Mutational analysis of a nanobody designed against a Penicillium allergen

Target, an allergen from Penicillium: MHILHFMGALIWFGIGCQGYRPRPCSESAPKWPRQDVFILPRMYLVTNPARFTPPSDRKTHPRNVGLPYGSNIIEVAADQANQYKYVVRFNGPAEGEDWSVVIWNKLGPDGIQSGWPGKACRRFTLAAGQTRFIAFDENSQGGWAAAPGTAIPLDPKGGYASTWGEFDFGSSVNHGWSGFDVSAIQAQNAGLEVQGMQICDVLTHICSAITRDASHVQNAYTWDLADVRGIGGNLAPGPVRLQVALDYAK

Starting nanobody, numbered sequentially along the chain: EVQLVESGGGVVQPGRSLRLSCAASGFTFSDYKMHWVRQAPGKGLEWIGNINDFGRTLYNPSLKSLVTISRDDSTNTLYLQMNSLRAEDTAIYYCARRKNPPFHRFQEEDEYSWGKGTLVTVSS

Computed backbone of the complex, before any changes:
């Protein structure tokens, strides 16, 4: 018996307990990702040391943007990633040039939402075959963008205009639920190239993906779906382990 | 305070054209998708279409050949051009704005701000 066949069956039974519906047995054996980095023996996890500050009144919605600003999002070493509750592994392209990645909070330091999708609080590069791990604190919301080269394309308003990943980790207003999606909306609105990206939750195997130019779209946003809610992954309260493939081709 | 003021309504003959305007204030107009919605007497709301902050339009398929939505970000004005008007186009016409800019799609609470409407009556 092949280990991949047994692992596929184990994933089938285990996934059904966390809101993941069972899949037919006729599926191909899955590729074996490096899931051992994301699987923790216990549910108690250390959050980012930057604390969520409670709101001072009821007129503002509490969002975690860190104190100092942006410290709710940190890069962590691979061997430390399992200590954190909300972790994203970014995989560089399979081959070719380095890619730039930017990550931003939905809210700015002033608590305003508008104008922030062009103002990253984290920025790094990924070479072909490189991985980097980013930990997020509870109640963090925002996006990331990626493109080949040293800069992310901008729209005329200064917003990032490549393929986005969007995230909401441990949402206070949504009772601790988390979520993610891939979105081509901003690149399409700007008339710019749509980069390939796939985001999968390693624990539930829910994925959201777009190939170059949005030629293939799986559980992801395009410009005409901007008003449709719930596309992407919707994850019950608990640890989150996302895996991002840049330059996704399928 | 967000304000949306529709204008250009009135009585028109069937077969004629009419252009409605929506003057916006109290927010950064160029950051928002804008909608046109109408309500005929005794009926529910009918979505006409929208125009996003980059000028891309989507229309109700039943109205697509009869309407054009445009915007002028320099004057904070939304427009609805209606052609070949029919008696069934008699309605109150509203412009609408989503409460939040469209840059976070997942699980974002979504509310609209509405204008007071402008009445269009199509009759001979």
């Amino acid at each position: 018996m092949h280990i991949l066949h047994f692992m596929g069956a184990l994933i089938w039974f285990g996934i059904g307990c966390q809101g993941y519906r069972p899949r037919p047995c006729s599926e191909s054996a899955p590729k074996w990702p490096r899931q051992d980095v994301f699987i923790l023996p216990r549910m108690y996890l250390v959050t980012n040391p930057a604390r969520f500050t409670p709101p001072s009144d009821r007129k503002t919605h509490p969002r975690n943007v860190g104190l100092p600003y942006g410290s709710n999002i940190i890069e962590v070493a691979a061997d430390q990633a399992n200590q954190y509750k909300y972790v994203v592994r970014f995989n560089g392209p399979a081959e070719g040039e380095d890619w730039s990645v930017v990550i931003w909070n939905k809210l700015g330091p002033d608590g305003i939402q508008s104008g922030w999708p062009g103002k990253a609080c984290r920025r790094f590069t990924l070479a072909a075959g490189q991985t980097r791990f980013i930990a997020f604190d509870e109640n963090s919301q925002g996006g990331w963008a990626a493109a080949p080269g040293t800069a992310i394309p901008l729209d005329p308003k200064g917003g990032y205009a490549s393929t986005w990943g969007e995230f909401d980790f441990g949402s206070s207003v949504n009772h601790g639920w988390s979520g993610f999606d891939v979105s081509a909306i901003q690149a399409q609105n700007a008339g710019l190239e749509v980069q390939g990206m796939q985001i999968c939750d390693v624990l539930t195997h829910i994925c959201s993906a777009i190939t170059r130019d949005a030629s293939h779209v799986q559980n992801a946003y395009t410009w005409d779906l901007a008003d449709v809610r719930g596309i992407g992954g919707n994850l019950a309260p608990g640890p989150v382990r996302l895996q991002v493939a840049l330059d996704y081709a399928k | 305070e967000v304000q949306l003021v529709e204008s250009g309504g009135g009585v028109v003959q069937p077969g004629r054209s009419l252009r409605l305007s929506c003057a916006a204030s109290g927010f950064t107009f160029s950051d928002y998708k804008m909608h046109w919605v109408r309500q005929a007497p005794g009926k529910g709301l009918e979505w006409i279409g929208n125009i996003n902050d980059f000028g891309r339009t989507l229309y109700n398929p039943s109205l697509k050949s009869l309407v054009t939505i445009s915007r002028d970000d320099s004057t904070n004005t939304l427009y609805l051009q209606m052609n070949s008007l029919r008696a069934e186009d008699t309605a109150i016409y509203y412009c609408a704005r989503r409460k939040n800019p469209p840059f976070h799609r997942f699980q974002e609470e979504d509310e609209y701000s509405w204008g007071k409407g402008t009445l269009v009556t199509v009759s001979s």

All structures and binding effects described here came from computation, and none was measured.

1. The first design combined F54->H in CDR2 with F103->W in CDR3 and ranked about level with the starting nanobody, which remained the running best. H54 still lay against target N189 and hydrogen-bonded to target D155, where phenylalanine had only packed. W103 kept the contact with target W164 but lost that with target K106. Both positions appeared to accept a different ring.

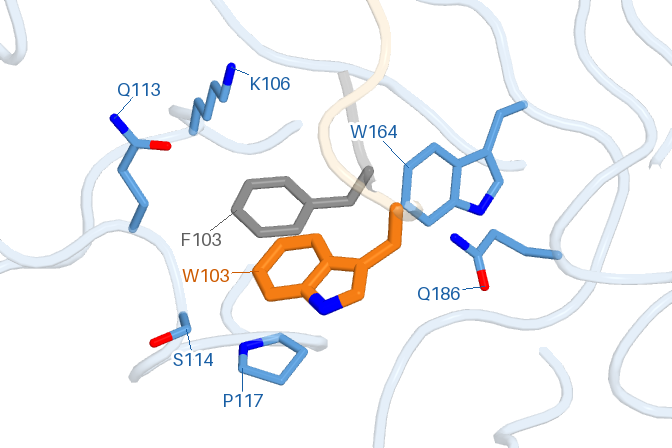
The F103->W site, with the old side chain in gray, the new one in orange, and target residues including K106, W164 and Q186 in blue. Throughout, dashed lines are the polar contacts of just the one model drawn; a bond that most other predictions lack is treated as absent in the text.

2. Pairing F54->N with P102->Y left predicted affinity essentially unchanged, and neither mutation was kept. N54 gave up the contacts with target D155 and N189, whereas Y102 preserved a backbone hydrogen bond to target Q186 and added packing against target S114, P117 and W164. The nanobody shifted, losing hydrogen bonds to target K157 and N189, so gains and losses may have cancelled.

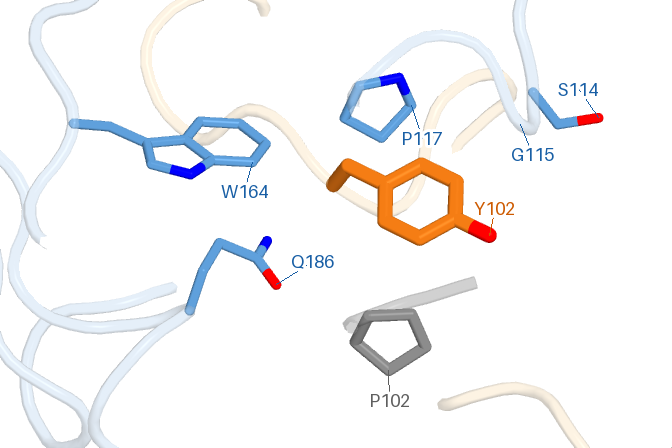
P102->Y beside target S114, P117, W164 and Q186, with the old binder laid onto the new pose.

3. With F103->T and Q107->S, the design ranked much like the start, which stayed in place. Threonine only grazed target K106 and W164, against which the phenyl ring had rested, and serine lost the already marginal contacts of Q107. A new salt bridge between binder D31 and target K157 in the altered pose perhaps compensated.

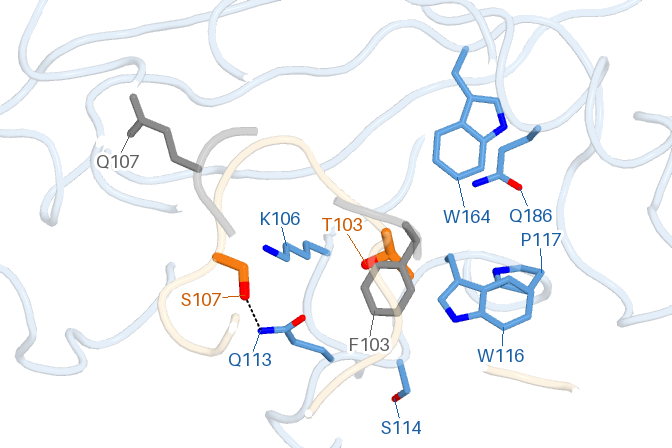
F103->T and Q107->S, shown with target residues including K106, Q113 and W164.

4. The single mutation R105->K raised predicted affinity and became the running best. Arginine had merely brushed target E166 and Y221. In a shifted pose, lysine lay along target G179, F180, D181 and Y221, hydrogen-bonding to target N234 and the backbone of target G230, I231 and G233. Its compact ammonium group probably suited this cluster of acceptors better than the broad, flat guanidinium of arginine.

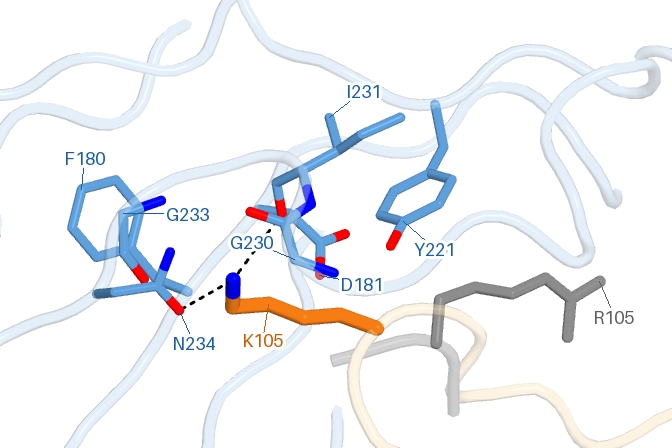
R105->K among target F180, D181, Y221, G230, I231, G233 and N234.

5. Predicted affinity fell sharply when P102->F and E108->D were introduced, and both were discarded. In the running best, P102 had made light contact with target W116 and Q186, while E108 lay against target H61 and formed a salt bridge with target R63. The mutant could not be placed reliably on the target, so its contacts offered no explanation.

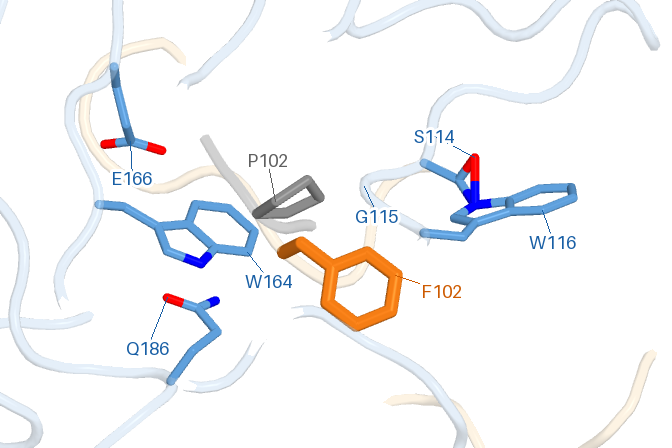
P102->F with target residues including W116, W164 and Q186.

6. The design carrying P102->R and D110->Y ranked better and took over as the running best. Unlike proline, R102 packed against target W116 and W164, formed a salt bridge with target D155 and hydrogen-bonded to target Q186. D110 had lacked a stable partner, but Y110 rested on target D227 and R229 and hydrogen-bonded to the backbone of target A226. Both longer side chains plausibly reached unused surface as the pose adjusted, although their contributions could not be separated.

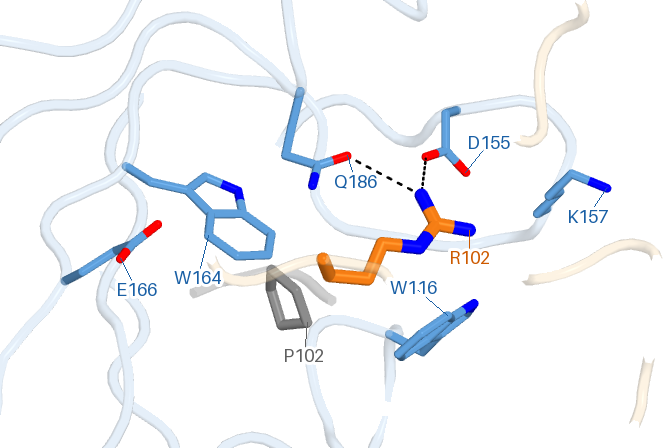
P102->R with target W116, D155, K157, W164, E166 and Q186.

7. Together, L58->Y and F106->H ranked far worse and were not retained. Y58 still met target W223 but no longer target D224. H106 hydrogen-bonded to target K106 and the backbone of target F167, but gave up the packing of phenylalanine against target F167 and G179. The pose moved, and binder K105 lost contacts with target Y221 and G230. Disturbing that lysine may have outweighed the new polar bonds.

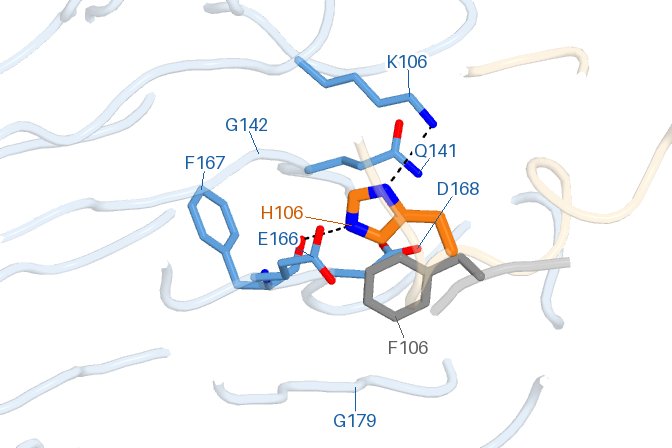
F106->H with target residues including K106, Q141, F167, D168 and G179.

8. On its own, E108->D lowered predicted affinity, leaving the running best unchanged. Glutamate had formed a salt bridge with target R63 despite lying near the like charge of target D168, whereas aspartate held no lasting contact. The pose shifted, and binder R98, H104 and K105 lost hydrogen bonds. Since the charge was conserved, the shorter reach of aspartate was the likely cause.

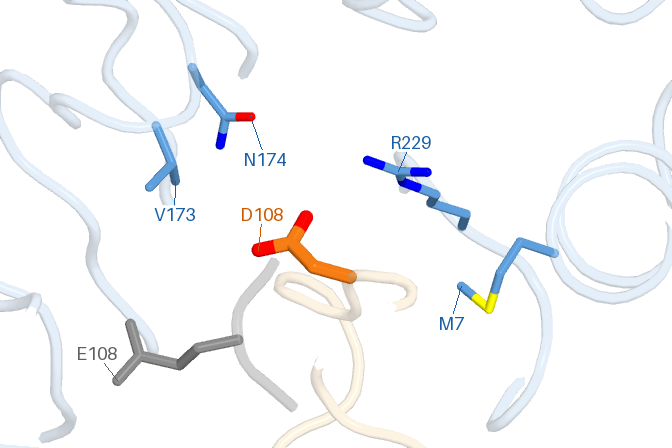
E108->D with target M7, V173, N174 and R229, the old binder being superposed on the new pose.

9. T57->K and N100->P gave a design that ranked better and became the running best. Local contacts did not explain this: binder residue 57 only skimmed target W223 before and after, and proline lost the faint contacts of N100 with target K106 and Q113. Proline restricts the backbone and may have favored a useful CDR3 shape, but it was not tested alone. In the new pose, binder K105 gained contacts with target Y221 and I231, while binder R102 lost its salt bridge to target D155.

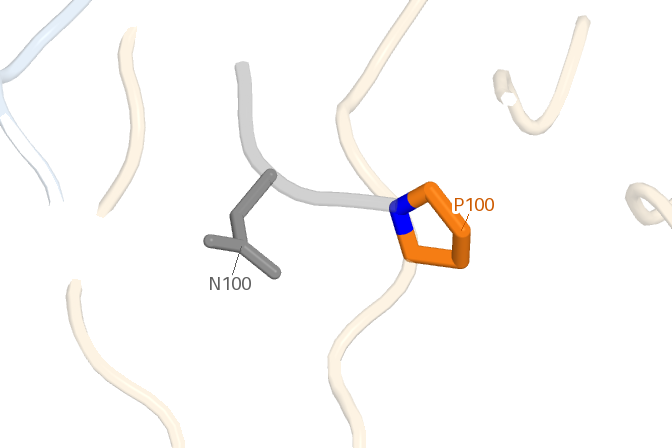
N100->P, with the old binder laid onto the new pose and no target residue near enough to be drawn.

10. After F106->E and S113->G, predicted affinity fell, and the pair was dropped. F106 had packed broadly against target W32, Q141, E166, F167, D168 and G179. Glutamate exchanged all this for packing and a salt bridge with target K106, and was probably a poor match for a site containing acidic residues. Glycine removed only a glancing contact with target F52, though added flexibility could also have mattered.

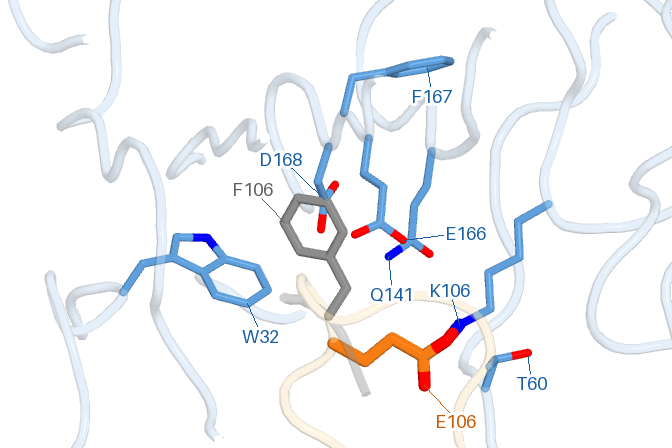
F106->E with target residues including W32, K106, E166, F167 and D168.

11. Y112->F made no appreciable difference to the ranking, so tyrosine stayed. Y112 had lain against target F38, L40 and P41, whereas phenylalanine made only slight contact with target F52. Binder W114 gained packing against target M43, possibly offsetting the loss. The tyrosine hydroxyl thus seemed dispensable.

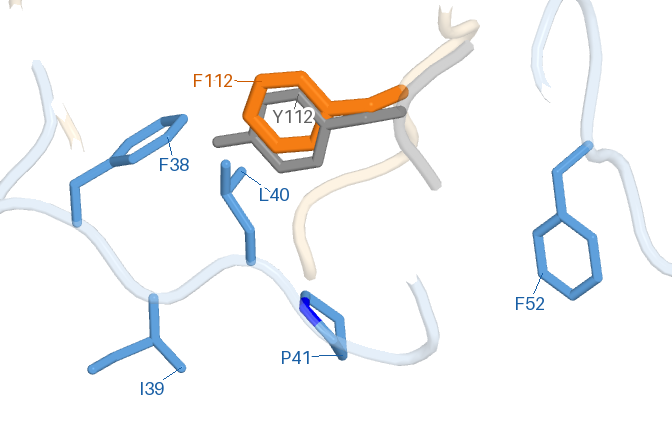
Y112->F with target F38, I39, L40, P41 and F52.

12. Predicted affinity held about steady with R56->L and F103->H, and the running best was retained. Leucine preserved contacts with target N189 and W223 but not Q188. H103 hydrogen-bonded to target W104 and remained against target K106, G142 and W164, suggesting that a smaller, polar ring could stand in for phenylalanine.

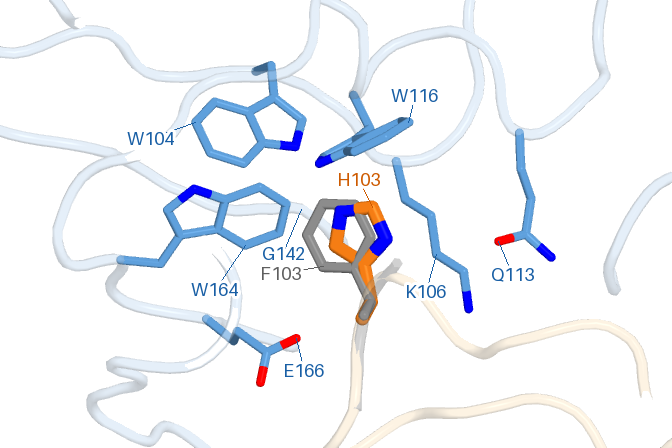
F103->H with target residues including W104, K106, G142 and W164.

13. The combination of R98->Y and F103->W ranked far worse and was set aside. Y98 lost the salt bridge to target D227 and found no replacement, while W103 kept most of the packing of phenylalanine. As the pose changed, binder H104 and K105 lost backbone hydrogen bonds to target Y221. Because W103 had been tolerated in the first design, removal of the arginine was the likelier cause, although the sequence background differed.

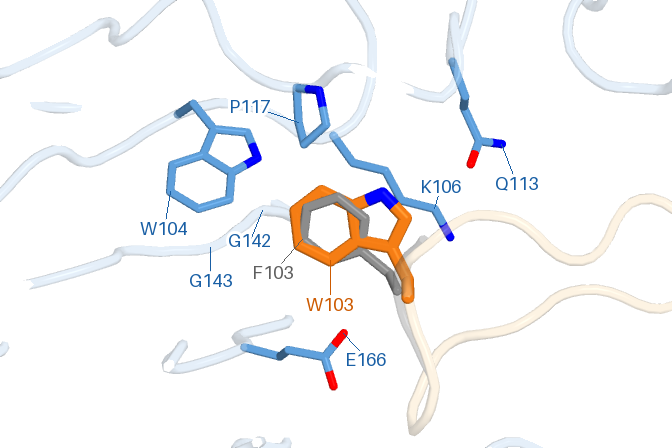
F103->W with target residues including W104, K106, G142, G143 and E166.

14. F54->R with Y112->D brought a large fall in predicted affinity, and neither was carried forward. R54 engaged target N189 but no longer packed against target D155 and K157. D112 lost the contacts with target F38, L40 and P41, a nonpolar patch ill suited to a carboxylate. Either exchange of an aromatic ring for a charge, or the accompanying movement of the nanobody, could have been responsible.

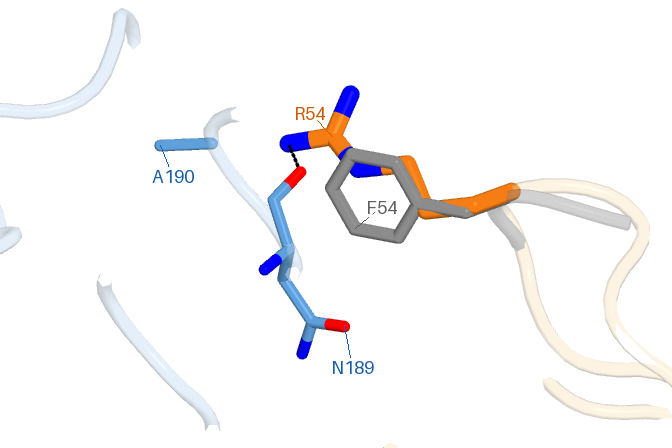
F54->R beside target N189 and A190, with the old binder overlaid on the new pose.

The best design overall was the ninth, which carried T57->K, N100->P, P102->R, R105->K and D110->Y. It ranked far better than the start, and its interface was predicted with confidence.

Final nanobody: EVQLVESGGGVVQPGRSLRLSCAASGFTFSDYKMHWVRQAPGKGLEWIGNINDFGRKLYNPSLKSLVTISRDDSTNTLYLQMNSLRAEDTAIYYCARRKPPRFHKFQEEYEYSWGKGTLVTVSS

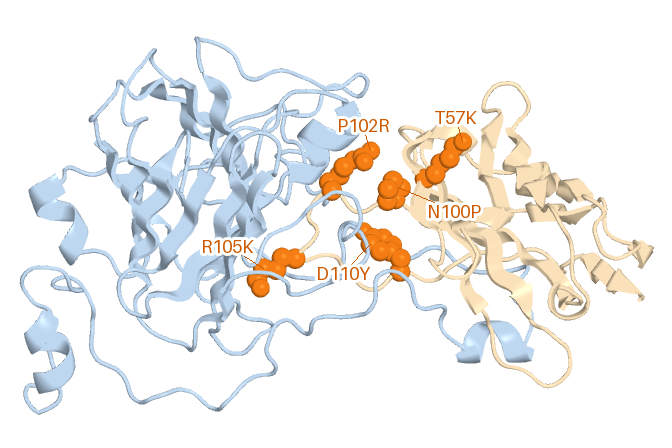
The final complex, with the target in pale blue, the binder in pale orange and side chains that differ from the start as orange spheres.

The predictions favored an interface centered on CDR3. The clearest preferences, each isolated by a single mutation, were lysine over arginine at binder position 105, bonding to the target backbone around G230 to G233, and glutamate over aspartate at 108, which finally met target H61 and K106. Paired mutations suggested phenylalanine at 106 for broad packing and arginine at 98 opposite target D227. Binder R102 with Y110, and K57 with P100, were supported only as pairs.

Around this core, the favored binder placed leucine at 58 against target W223 and D224, and an aromatic ring at 112, where tyrosine joined framework V37, W47 and W114 on the nonpolar target surface around F38 and L40. Binder position 103 accepted varied side chains, and 54 accepted histidine or asparagine, in paired designs that brought no gain. The predictions argued against shortening E108 and, less certainly, against removing the charge at 98, enlarging L58, making 106 polar or placing charges at 54 and 112 together.